The target was an Hpt domain-containing protein from an unclassified Maricaulis, possibly a single domain of it: MSDWTDKPEMDRTTIGVLRTAIGDVAFTEMRGKFVEDLQNLHQRYGEAVASGDTQAQRETAHALKGAAANIGLQKLAALAACLETETDLDAARAEMSSVFQSAISALEMDTA

The starting binder was a nanobody, numbered here sequentially rather than by an antibody scheme: QVQLQESGGGLVQAGGSLRLSCAASGRTSSRIIEGWFRQAPGKEREFVAAINWSDGSTNYADSVKGRFTISRDNAKNTVYLQMNSLKPEDTAVYYCAAVAYDAGGLLYFYWGQGTQVTVSS

The site lay on the target's helices, where hydrophobic V17, L18, I22, M30, F34 and L41 mixed with polar K33, D37 and N70. The binder met it mainly through CDR3, with help from CDR1, CDR2 and the framework. All structures and outcomes here were model predictions, not experimental results. Each mutant was built on the template, meaning the best design so far, and compared with it.

With I32V in CDR1 and V99L and L107F in CDR3, the first mutant was predicted to be an inferior binder. All three original side chains had rested against target M30, and L107 also reached target K33 and F34. The mutant had no reliable pose, so no single change could be blamed. The starting design remained the template.

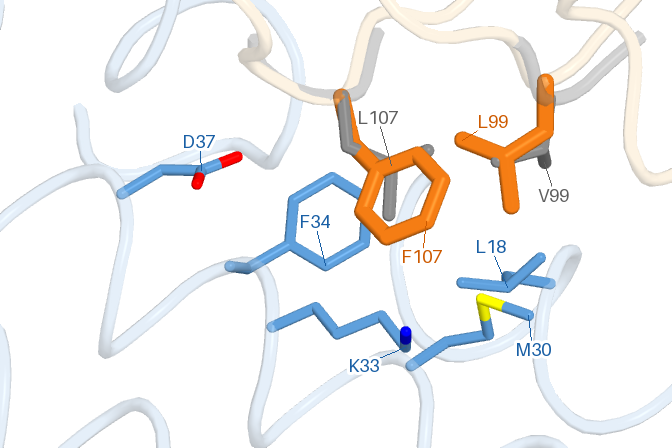
L107F and V99L near target M30, K33 and F34, with old side chains gray, new ones orange and target residues blue. Here and below, any dashes link polar atoms that lie close in one sampled model; some don't hold up in repeat predictions, and the text doesn't count them.

The F109L mutant, changed in CDR3, underperformed the template in predicted binding. The ring had lain against target T14 and L18 while its backbone hydrogen-bonded to target N70. Leucine kept the hydrophobic character but perhaps fitted less well, although no dependable pose emerged to show how.

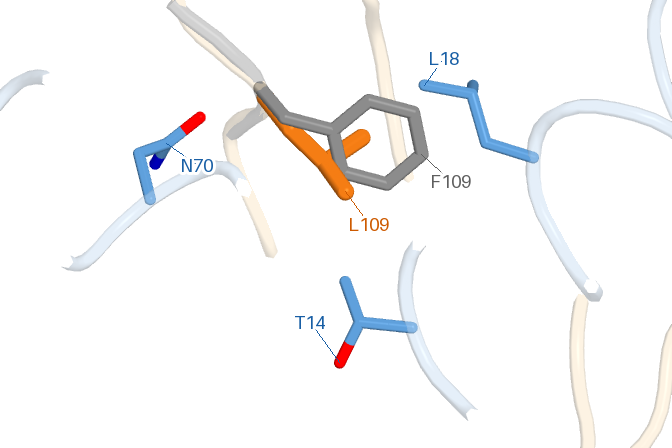
F109L with target T14, L18 and N70.

For I33Y in CDR1, the prediction was a large improvement. Isoleucine had touched only target I22, whereas tyrosine spanned I22 and M30, and framework F37 gained contact with target A21. The longer aromatic side chain probably covered more of this hydrophobic patch. This mutant became the template.

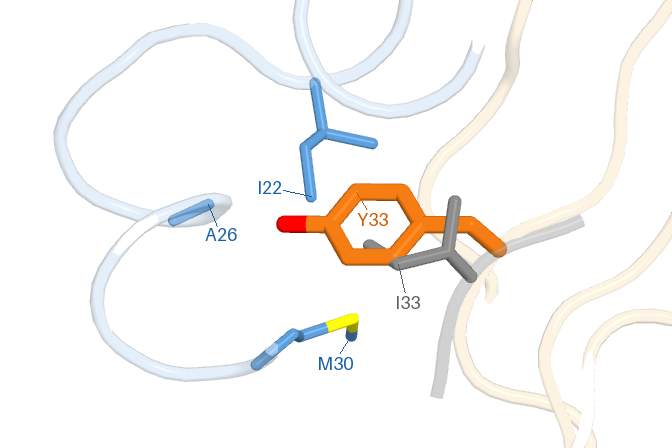
I33Y with target I22, A26 and M30.

Judged against the new template, the CDR3 mutant L106N/L107E/Y108W had a far looser predicted hold. Binder L106 had contacted target D37 and L41, L107 had covered target M30, K33 and F34, and Y108 had lain along target G66, A67 and N70. No trustworthy pose remained. Making both leucines polar plausibly cost hydrophobic burial, but the changes could not be separated here.

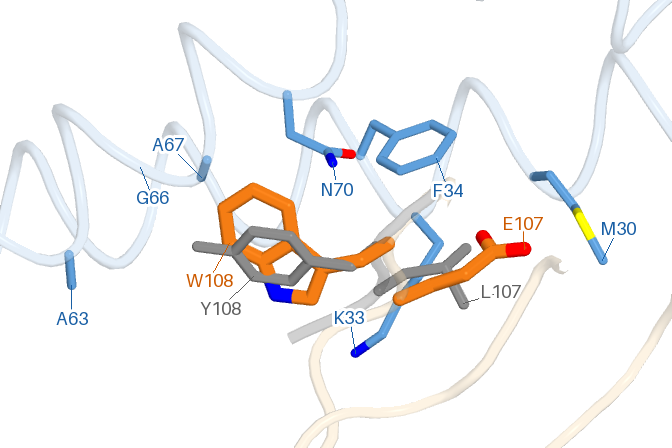
L107E and Y108W laid onto the template's pose, near target M30, F34, A67 and N70.

With G105H, L107A and Y108F in CDR3, the binder was expected to be far inferior. G105 had only grazed target K33 and D37. Alanine removed most of the L107 side chain, and phenylalanine lacked the hydroxyl that presumably formed Y108's hydrogen bond to the backbone of target A67. Without a credible pose, the cause stayed open.

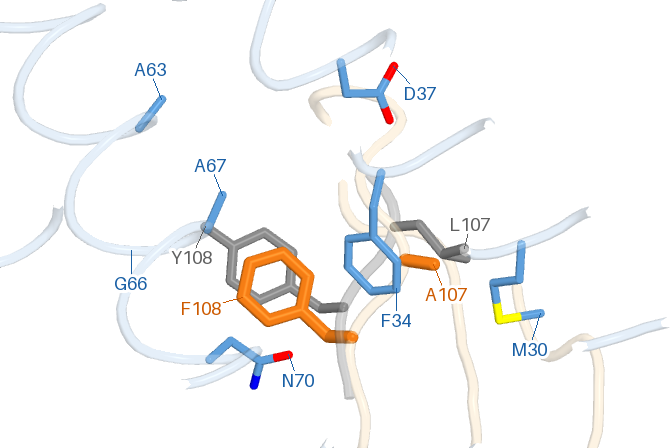
Y108F and L107A near target M30, F34, A67 and N70.

L107E alone fell far short of the template in predicted binding. The leucine had sat among target M30, K33 and F34, its backbone hydrogen-bonded to target D37, and the mutant could not be placed reliably. Glutamate might pair with a lysine, but here it would probably bury a charge against hydrophobic residues, close to the like charge of D37.

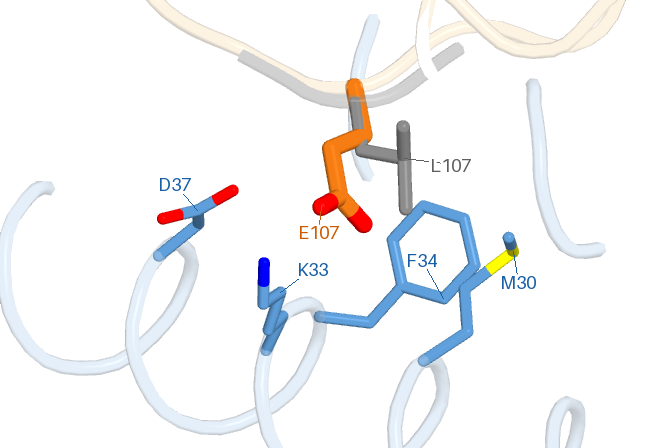
L107E with target M30, K33, F34 and D37.

Y108W alone came out as a large predicted setback. Tryptophan still touched target G66 and N70, but lost both the packing against target A67 and the hydrogen bond to its backbone. In this template, the larger ring apparently did not settle closely enough to compensate.

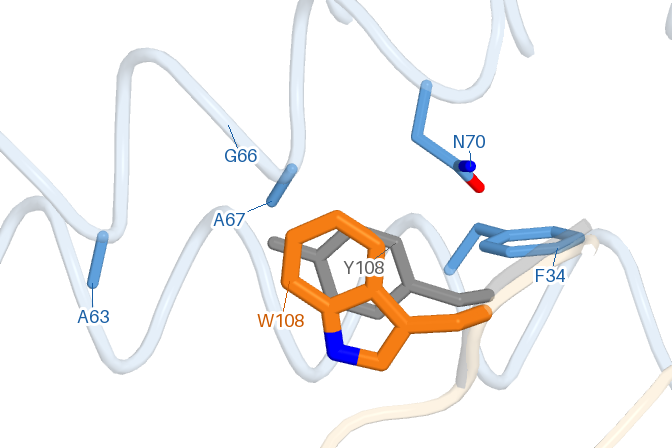
Y108W with target G66, A67 and N70.

The modelled hold of Y33F/Y108L/F109W was far looser than the template's. F33 kept target I22 but not M30. L108 retained only target N70, and W109 kept target L18 and the backbone hydrogen bond to N70 but left T14. Framework F37 and W111 also lost target A21 and V17, respectively. The interface had thinned throughout, with no one change isolated as the cause.

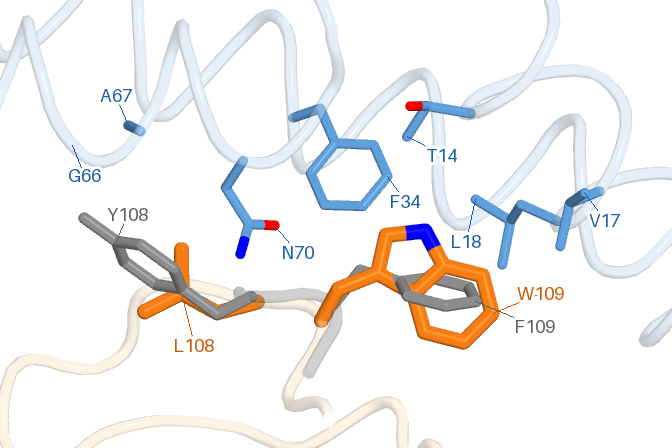
F109W and Y108L near target T14, L18, A67 and N70.

Carrying Y33V in CDR1 with V99L and A103S in CDR3, the binder was predicted to be far inferior. Y33 had bridged target I22 and M30, V99 had touched M30, and A103 had made no consistent contact. Valine probably lacked the reach of tyrosine, but the mutant gave no dependable pose to support that reading.

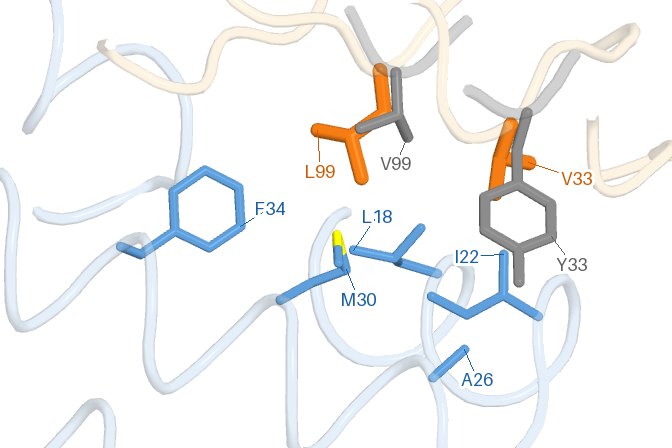
Y33V and V99L near target I22 and M30.

L106N alone underperformed the template by a wide margin in the prediction. Leucine had leaned on target D37 and L41, and the mutant had no reliable placement. Asparagine is similar in size but polar, which suggested that this position needed a nonpolar surface against L41.

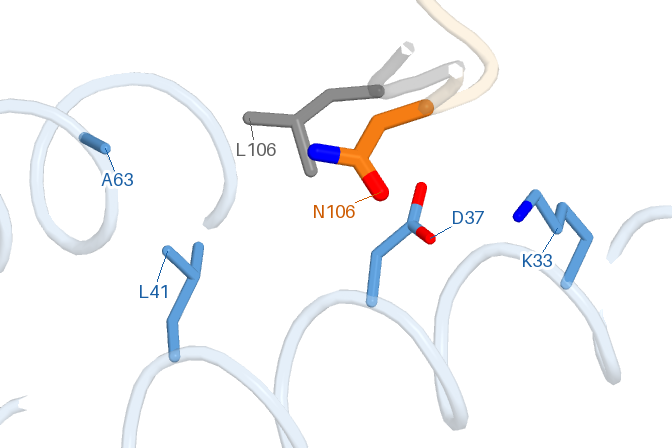
L106N laid onto the template's pose, near target D37 and L41.

F109W alone amounted to a large computed setback. Like phenylalanine, tryptophan contacted target T14 and L18 and kept the backbone hydrogen bond to target N70. The contacts therefore did not explain the result, though the bulkier ring may have crowded the site.

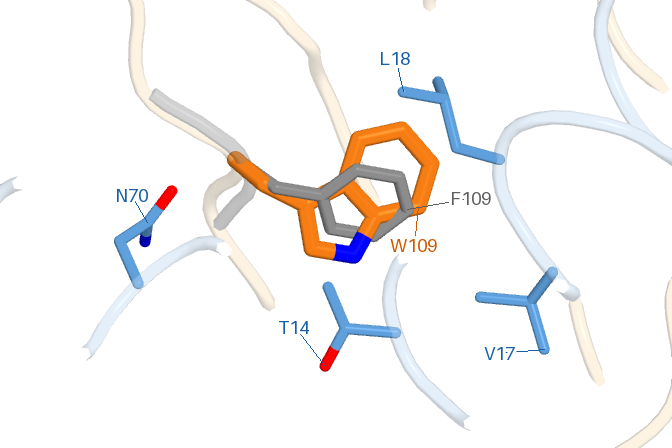
F109W with target T14, L18 and N70.

With Y101V in CDR3, the predicted hold was neither firmer nor looser. In this template the tyrosine only brushed target K33, and valine made no lasting contact, while binder F109 picked up target V17. Position 101 seemed to contribute little, and the template kept its tyrosine.

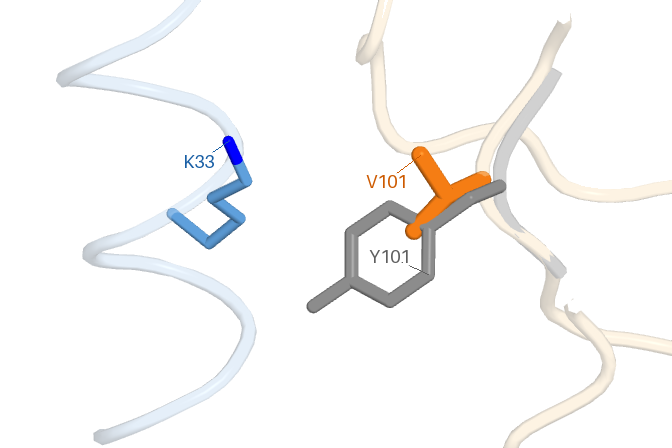
Y101V with target K33.

With V99L, L106F and Y108W installed in CDR3, the binder was predicted to be far superior. L99 kept target M30, and F106 kept target D37 and L41. W108 covered target G66, A67 and N70, though without tyrosine's hydrogen bond. The backbone of binder G105 gained a hydrogen bond to target K33, while binder Y33 lost target M30.

Y108W had fared badly alone, and V99L had appeared only in losing combinations. The larger hydrophobic side chains may have reseated the loop together, letting tryptophan reach A67, but none could be credited separately. All three changes joined I33Y in the template.

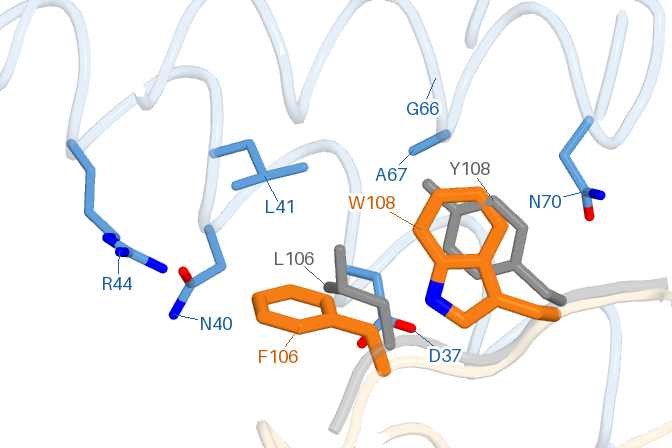
Y108W and L106F near target D37, L41, G66, A67 and N70.

L107E, made on this template, fell far below it in predicted binding. The leucine had still been contacting target M30, K33 and F34, and glutamate again left no credible pose. The altered loop apparently tolerated a charge there no better than before.

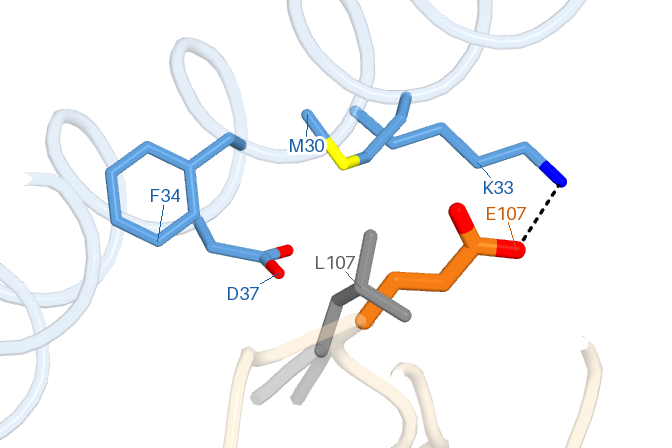
L107E with target M30, K33, F34 and D37.

For F109I, the prediction was an improvement. Isoleucine kept the backbone hydrogen bond to target N70 but exchanged target T14 and L18 for F34. Its compact, beta-branched shape may have suited the space beside F34. Leucine had fared worse at this position, albeit in the starting design, so shape or context probably mattered more than smaller size. F109I was carried into the template.

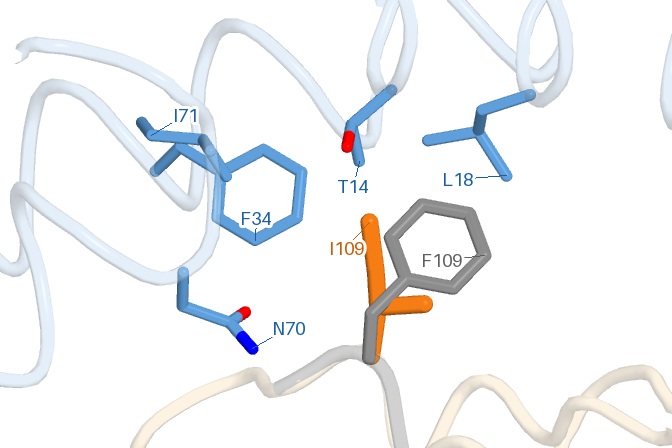
F109I with target T14, L18, F34 and N70.

Against that template, N59Q in CDR2 with F106L and I109L in CDR3 gave a far looser predicted hold. N59 had hydrogen-bonded to the backbone of target T20 and A21, whereas the longer glutamine merely skimmed T20 through G23. L106 kept target D37 but lost L41, and L109 kept its backbone bond to target N70 but lost F34. Each conservative change gave up contact, and their shares of the loss were unknown.

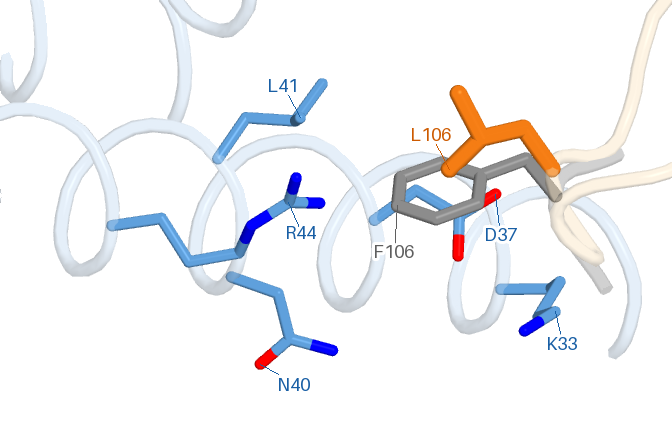
F106L with target D37 and L41.

The best design overall carried I33Y, V99L, L106F, Y108W and F109I. It had a confidently modelled interface and was predicted to bind far better than the starting nanobody: QVQLQESGGGLVQAGGSLRLSCAASGRTSSRIYEGWFRQAPGKEREFVAAINWSDGSTNYADSVKGRFTISRDNAKNTVYLQMNSLKPEDTAVYYCAALAYDAGGFLWIYWGQGTQVTVSS

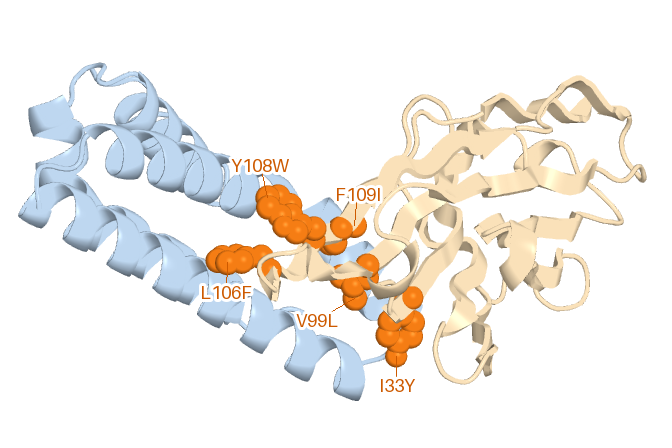
The final complex, with the target pale blue, the binder pale orange and the changed side chains as orange spheres.

The predictions favored a hydrophobic CDR3 stretch at binder positions 106 to 109, anchored by backbone hydrogen bonds from 105, 107 and 109 to target K33, D37 and N70. They favored leucine at 107 against target M30 and F34, a nonpolar side chain at 106 against target L41, and isoleucine at 109 beside F34. Over target G66, A67 and N70, position 108 did well as tyrosine, or as tryptophan when accompanied by L99 and F106. Outside CDR3, the best design placed tyrosine at 33 against target I22, asparagine at 59 on the backbone of target T20 and A21, and framework F37 and F47 over target V17, T20 and A21. Position 101 appeared tolerant. The predictions argued against glutamate at 107, asparagine at 106, tryptophan or leucine at 109, and tryptophan at 108 without its accompanying changes.